The starting design is a 123-residue nanobody that sits across a strand and a helix of the double-stranded RNA-binding (DRBM) domain of Arabidopsis thaliana endoribonuclease Dicer homolog 2. Every structure and every effect on binding described here is computed, not measured.

Target sequence: TPETVKLHPVRELTELCQKWQFELSKAKDFDSFTVEVKAKEMSFAHTAKASDKKMAKKLAYKEVLNLLKN

Starting nanobody: DVQLVESGGGLVQPGGSLRLSCAASGRTFSLKLMGWFRQAPGKEREFIGAINWNTESTYYALSEYGRFTISRDNSKNTLYLQMNSLRPEDTAVYYCAASLRLSSLRPERYHYWGQGTLVTVSS

Folding the sequences together gives this model.
Amino acid sequence: TPETVKLHPVRELTELCQKWQFELSKAKDFDSFTVEVKAKEMSFAHTAKASDKKMAKKLAYKEVLNLLKN
Amino acid sequence: DVQLVESGGGLVQPGGSLRLSCAASGRTFSLKLMGWFRQAPGKEREFIGAINWNTESTYYALSEYGRFTISRDNSKNTLYLQMNSLRPEDTAVYYCAASLRLSSLRPERYHYWGQGTLVTVSS
């Protein structure tokens, strides 16, 4: 199916955080996108920068997803 | 194995700045995550922030107000913590830590630790 042709980090991270009951929020700035994750044991933020706002969002979600899955 | 050595701690006045260094040696090619923690007397070790060793993406504890910045020297296996606008509450032993895995940022998930460097913020 075409699902594997398109990686969907925004959907995947959202679903993972819902499953584990982590709080997920976001913030935008001129050249960056920040993803915050709050969990009972610890909370952190990651910010990605790119000239393209959609790319910054995708990069931020992808990096946080990789951190939480590994 | 990996060895971590912190440096740069010392006495600083409130409002001051300090940069800590953590030199990594040994099998550093296997590292996935490096981070900074601190421990004040009588308190649990507190997460400050971390960097993905491969991508250099940074992660910061939400309790931070942007006063601390984590970076690395690409030409050296050295991790930095730049601390600005220091307050007496920042007084602690600061530890560098490293992990072979991208995992949760809890201290029990880090495999290698430095000896710590003392930062004292006092008027």

Numbering is sequential along each chain and follows no antibody scheme. The binder's Thr58 and Tyr60 make backbone hydrogen bonds to the target strand at His46 and Ala45, with framework Leu62 resting on the sheet nearby. From CDR2, Tyr59 lies against target Phe44, His46, Glu63 and Leu67. From CDR3, Leu105 shares target Phe44 and Leu67, while Arg106 pairs with target Glu41. This design begins as the current lead.

Scoring of Ser57Ala+Tyr59Trp against the target places it below the current lead. Both original residues touch target Glu63, the tyrosine through a hydrogen bond, and the variant cannot be placed reliably. Tryptophan may be too bulky, but the two replacements cannot be judged separately.

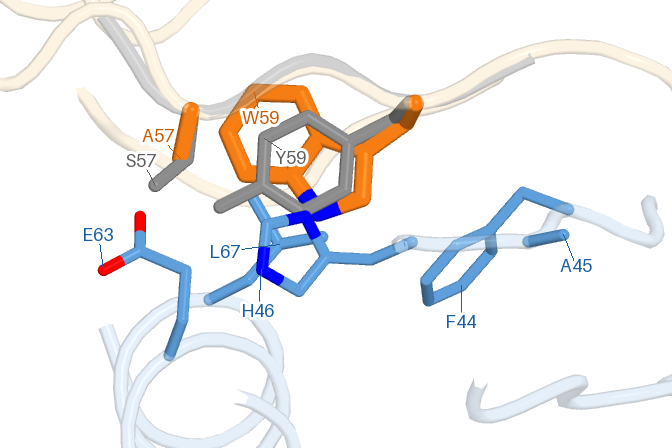
Ser57Ala+Tyr59Trp laid onto the earlier pose, with old side chains gray, new ones orange, and target Phe44, His46, Glu63 and Leu67 blue. Throughout, dashed lines are the polar contacts of just the one model drawn; the text counts only contacts that most of the models share.

The modelled complex bearing Leu102Val is likely no different in strength from that of the current lead. In CDR3, Leu102 only grazes target Leu67 and Asn70, so there may be little to lose, although the variant's pose is uncertain. Leucine stays.

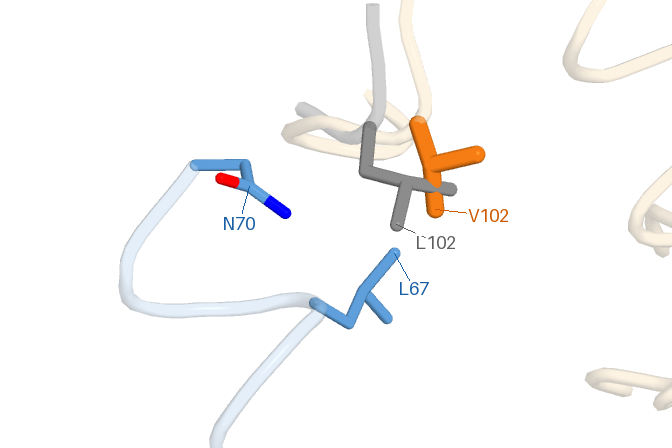
Leu102Val beside target Leu67 and Asn70.

With Arg101Thr+Pro107Leu, predicted binding appears unaffected. Neither CDR3 position holds a consistent contact with the target before or after, and the pair is not kept.

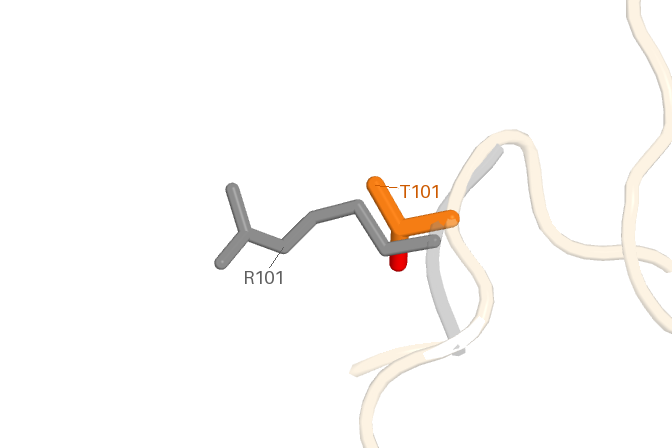
Arg101Thr, with no target residue close enough to draw.

According to the prediction, Arg106Ile makes the binder better at holding the target. The salt bridge to target Glu41 goes, but isoleucine still lies against that residue. An exposed ion pair often earns little in water, and a compact side chain may cost less to immobilize. This becomes the current lead.

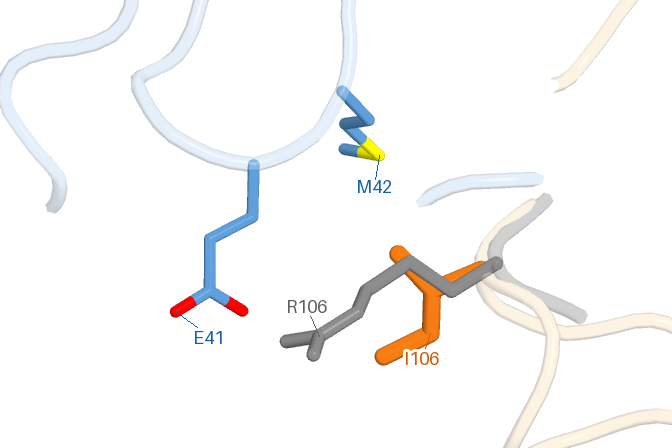
Arg106Ile beside target Glu41 and Met42.

Against that new baseline, Thr58Arg lowers predicted affinity. The hydrogen bond to target His46 uses the backbone and survives, so the contacts do not explain the loss. Thr58 stays.

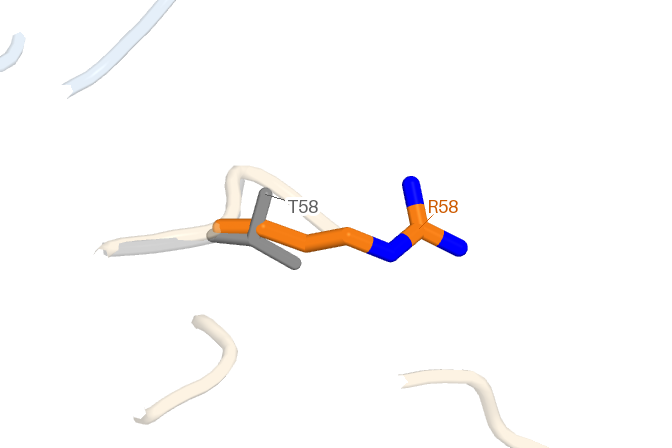
Thr58Arg, with no target residue within drawing range.

Upon Ile106Arg+His111Gln, the complex is expected to form less readily. Arginine restores the salt bridge to target Glu41, and binder Leu62 gains a backbone hydrogen bond to target Ser43, while position 111 has no stable contact either way. The result fits the earlier preference for Ile106, though His111Gln could contribute.

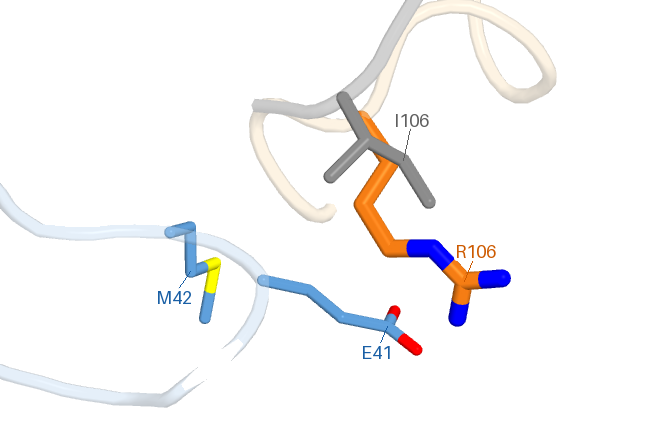
Ile106Arg beside target Glu41 and Met42.

Leu105Phe scores below the current lead. The ring keeps leucine's contacts with target Phe44 and Leu67 and also reaches Met42. Touching more is not necessarily fitting better, and I suspect the branched leucine suits this hydrophobic surface more closely than a rigid ring does.

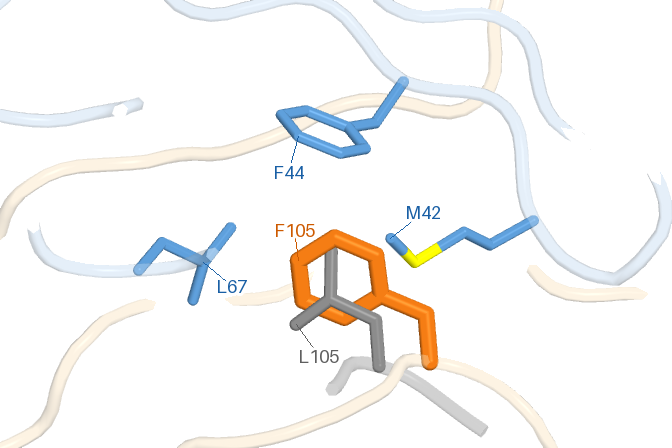
Leu105Phe against target Met42, Phe44 and Leu67.

The modelled complex bearing Tyr59Phe is likely tighter than that of the current lead. Removing the hydroxyl costs a hydrogen bond to target Glu63, but the ring keeps its neighbours and adds target Val64, while binder Thr55 and Ser57 now hydrogen-bond to Glu63. The ring probably settles better among hydrophobic side chains once other residues satisfy the carboxylate. Phe59 joins Ile106 in the current lead.

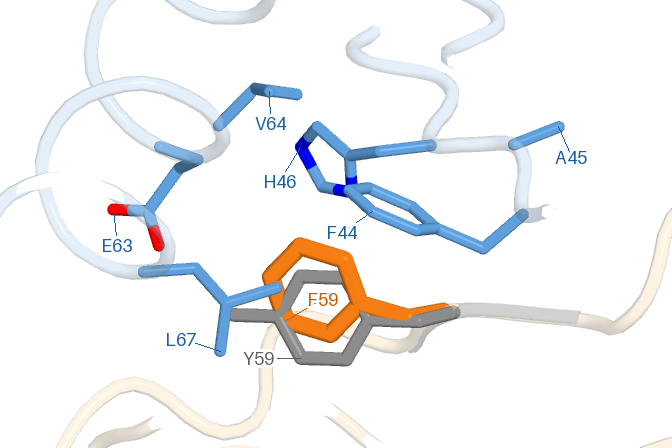
Tyr59Phe among target Phe44, His46, Glu63, Val64 and Leu67.

In the presence of Leu102Asp, predicted binding appears greatly diminished. Leu102 now rests on target Leu67, and the aspartate variant has no dependable pose. Putting a charge against that nonpolar side chain presumably costs hydration without supplying a partner.

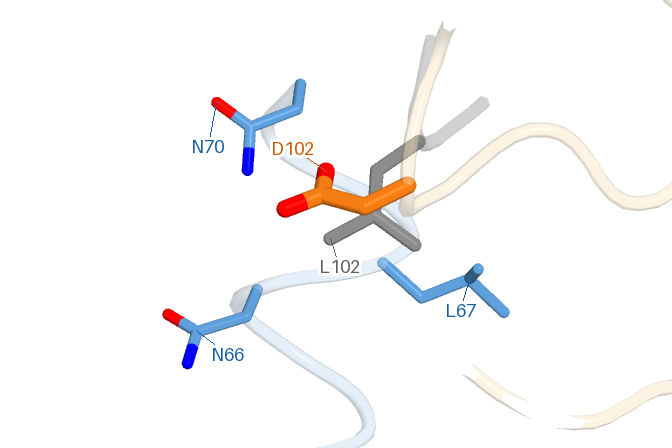
Leu102Asp laid onto the earlier pose, near target Asn66, Leu67 and Asn70.

The prediction for Phe59Ile+Leu102Asn is a binder far worse at holding the target. Both original side chains touch target Leu67, and the variant's placement is unresolved. Losing the ring, making position 102 polar, or both could be responsible.

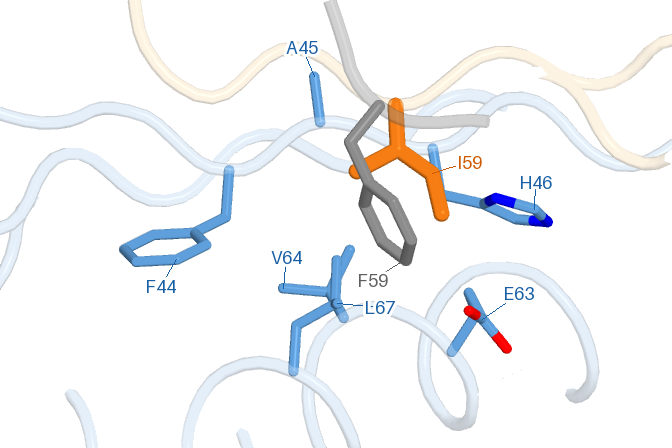
Phe59Ile among target Phe44, His46, Val64 and Leu67.

Relative to the current lead, Ser103Gly+Ser104Arg raises predicted affinity by a large margin. Ser103 only brushes target Leu67 and Asn70, whereas glycine makes a backbone-to-backbone hydrogen bond with Leu67. Arg104 keeps serine's contact with target Met42, reaches Phe22 and forms a salt bridge with Glu41. Binder Phe59 loses its contact with target Glu63. Glycine may let the loop approach the end of the helix while arginine covers more surface, but this step cannot divide the credit. Both are carried forward.

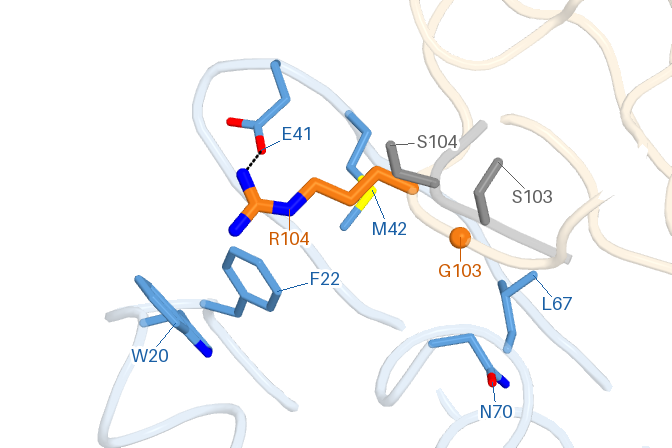
Ser103Gly+Ser104Arg near target Phe22, Glu41, Met42, Leu67 and Asn70.

With Phe59Leu, the complex is predicted to form far less readily. Phenylalanine spans target Phe44 and His46 on the strand and Val64 and Leu67 on the helix, whereas the leucine variant finds no convincing pose. Hydrophobicity alone seems insufficient without the ring's size and flatness.

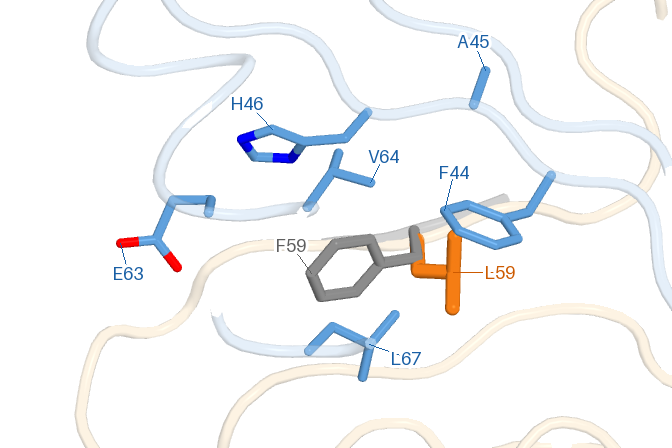
Phe59Leu laid onto the earlier pose, among target Phe44, His46, Val64 and Leu67.

Scoring puts Arg104Trp level with the current lead. Tryptophan gives up the salt bridge but lies against target Trp20, Phe22, Glu41 and Met42. Broader packing may make up for the charge, or reach may be what matters here. Arg104 stays.

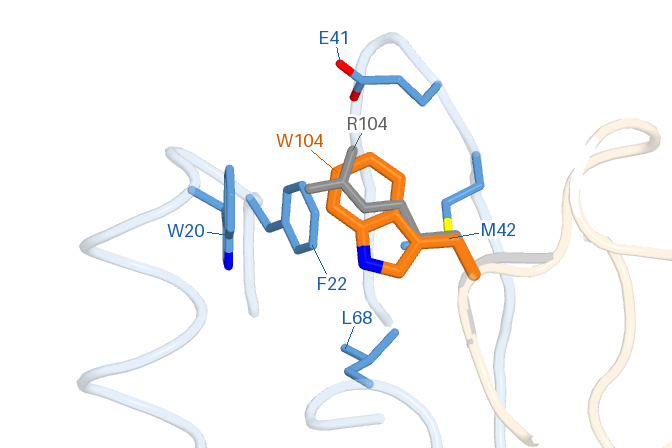
Arg104Trp beside target Trp20, Phe22, Glu41 and Met42.

The computed complex bearing Phe59Tyr+Gly103Met is likely much looser than that of the current lead. Tyrosine recovers its hydrogen bond to target Glu63, but methionine loses the backbone bond to target Leu67, and Leu33 in CDR1 also parts from that leucine. Tyrosine has already fared worse than phenylalanine, so both replacements may contribute.

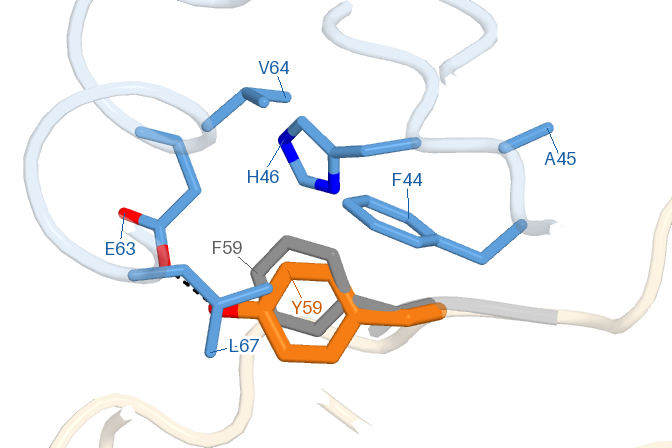
Phe59Tyr among target Phe44, His46, Glu63 and Leu67.

With Phe59Ser, computed binding appears sharply diminished. Serine hydrogen-bonds to target His46 but supplies none of the ring's packing. Binder Ser57, Thr58 and Leu62 gain contacts with target Ala48, Thr47 and Ser43, respectively. Meanwhile Ser57 stops packing against target Glu63, and binder Leu33 and Leu102 leave target Leu67. The binder seems to shift toward the strand at the expense of the helix.

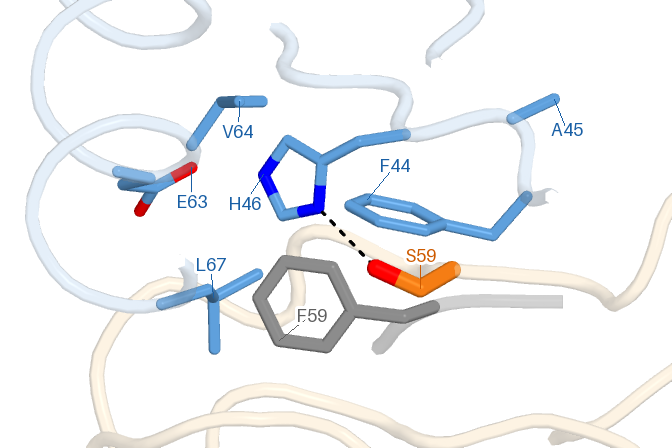
Phe59Ser among target Phe44, His46, Val64 and Leu67.

By the prediction, Thr58Val leaves the binder no better or worse at holding the target. The backbone bond to target His46 persists, and binder Phe59 regains contact with target Glu63. Valine, like threonine and unlike arginine, is beta-branched, which may favor an extended backbone here. Thr58 is retained.

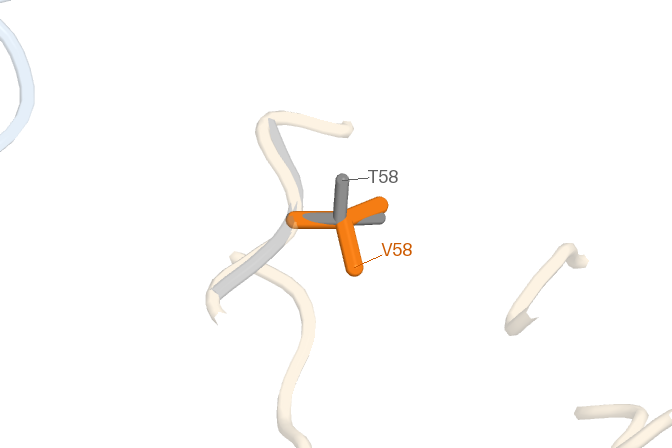
Thr58Val, with no target residue near enough to show.

With the current lead as the baseline, Gly103Leu greatly lowers predicted affinity. The backbone bond to target Leu67 disappears, leaving leucine skimming Leu67 and Asn70, although binder Phe59 again touches target Glu63. This step isolates position 103 and, in line with the methionine variant, suggests that a bulky side chain prevents the loop's close approach.

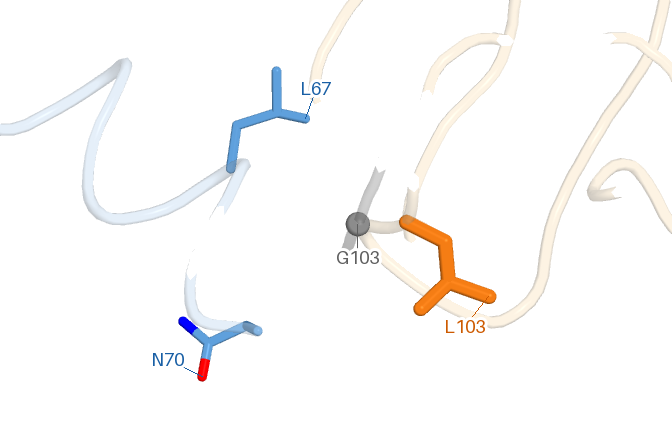
Gly103Leu beside target Leu67 and Asn70.

The best design overall carries Tyr59Phe+Ser103Gly+Ser104Arg+Arg106Ile. It is predicted to bind far better than the starting nanobody, and its interface is modelled with confidence.

Final sequence: DVQLVESGGGLVQPGGSLRLSCAASGRTFSLKLMGWFRQAPGKEREFIGAINWNTESTFYALSEYGRFTISRDNSKNTLYLQMNSLRPEDTAVYYCAASLRLGRLIPERYHYWGQGTLVTVSS

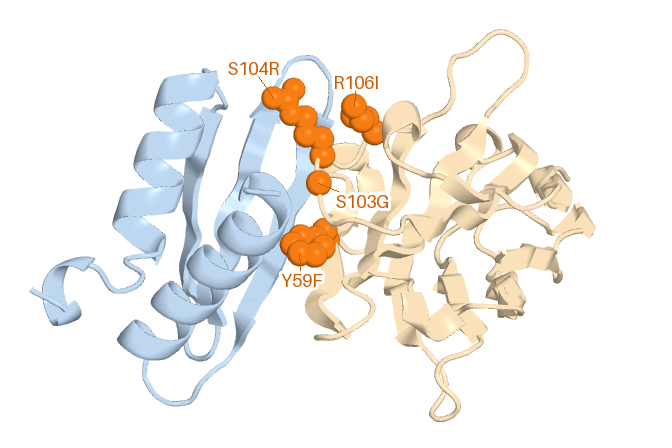
The whole final complex, with the target pale blue, the binder pale orange and the changed side chains as orange spheres.

The predictions favor a binder that holds the target's strand and helix together. Binder Thr58 and Tyr60 supply backbone bonds to the strand, with threonine or valine suitable at 58, while Thr55 and Ser57 offer hydroxyls to target Glu63. Position 59 does best as phenylalanine, bridging target Phe44, His46, Val64 and Leu67, with the binder's aliphatic Leu33, Leu102 and Leu105 gathered around Leu67. In CDR3, the models favor glycine at 103 for the backbone bond to the helix, a large side chain such as arginine or tryptophan at 104 to reach target Phe22 and Met42, and isoleucine over arginine at 106.

They argue against losing the ring at 59, arginine at 58, aspartate at 102, bulk at 103 and phenylalanine at 105. On this surface, an added hydrogen bond or salt bridge is not expected to repay the loss of a close hydrophobic fit.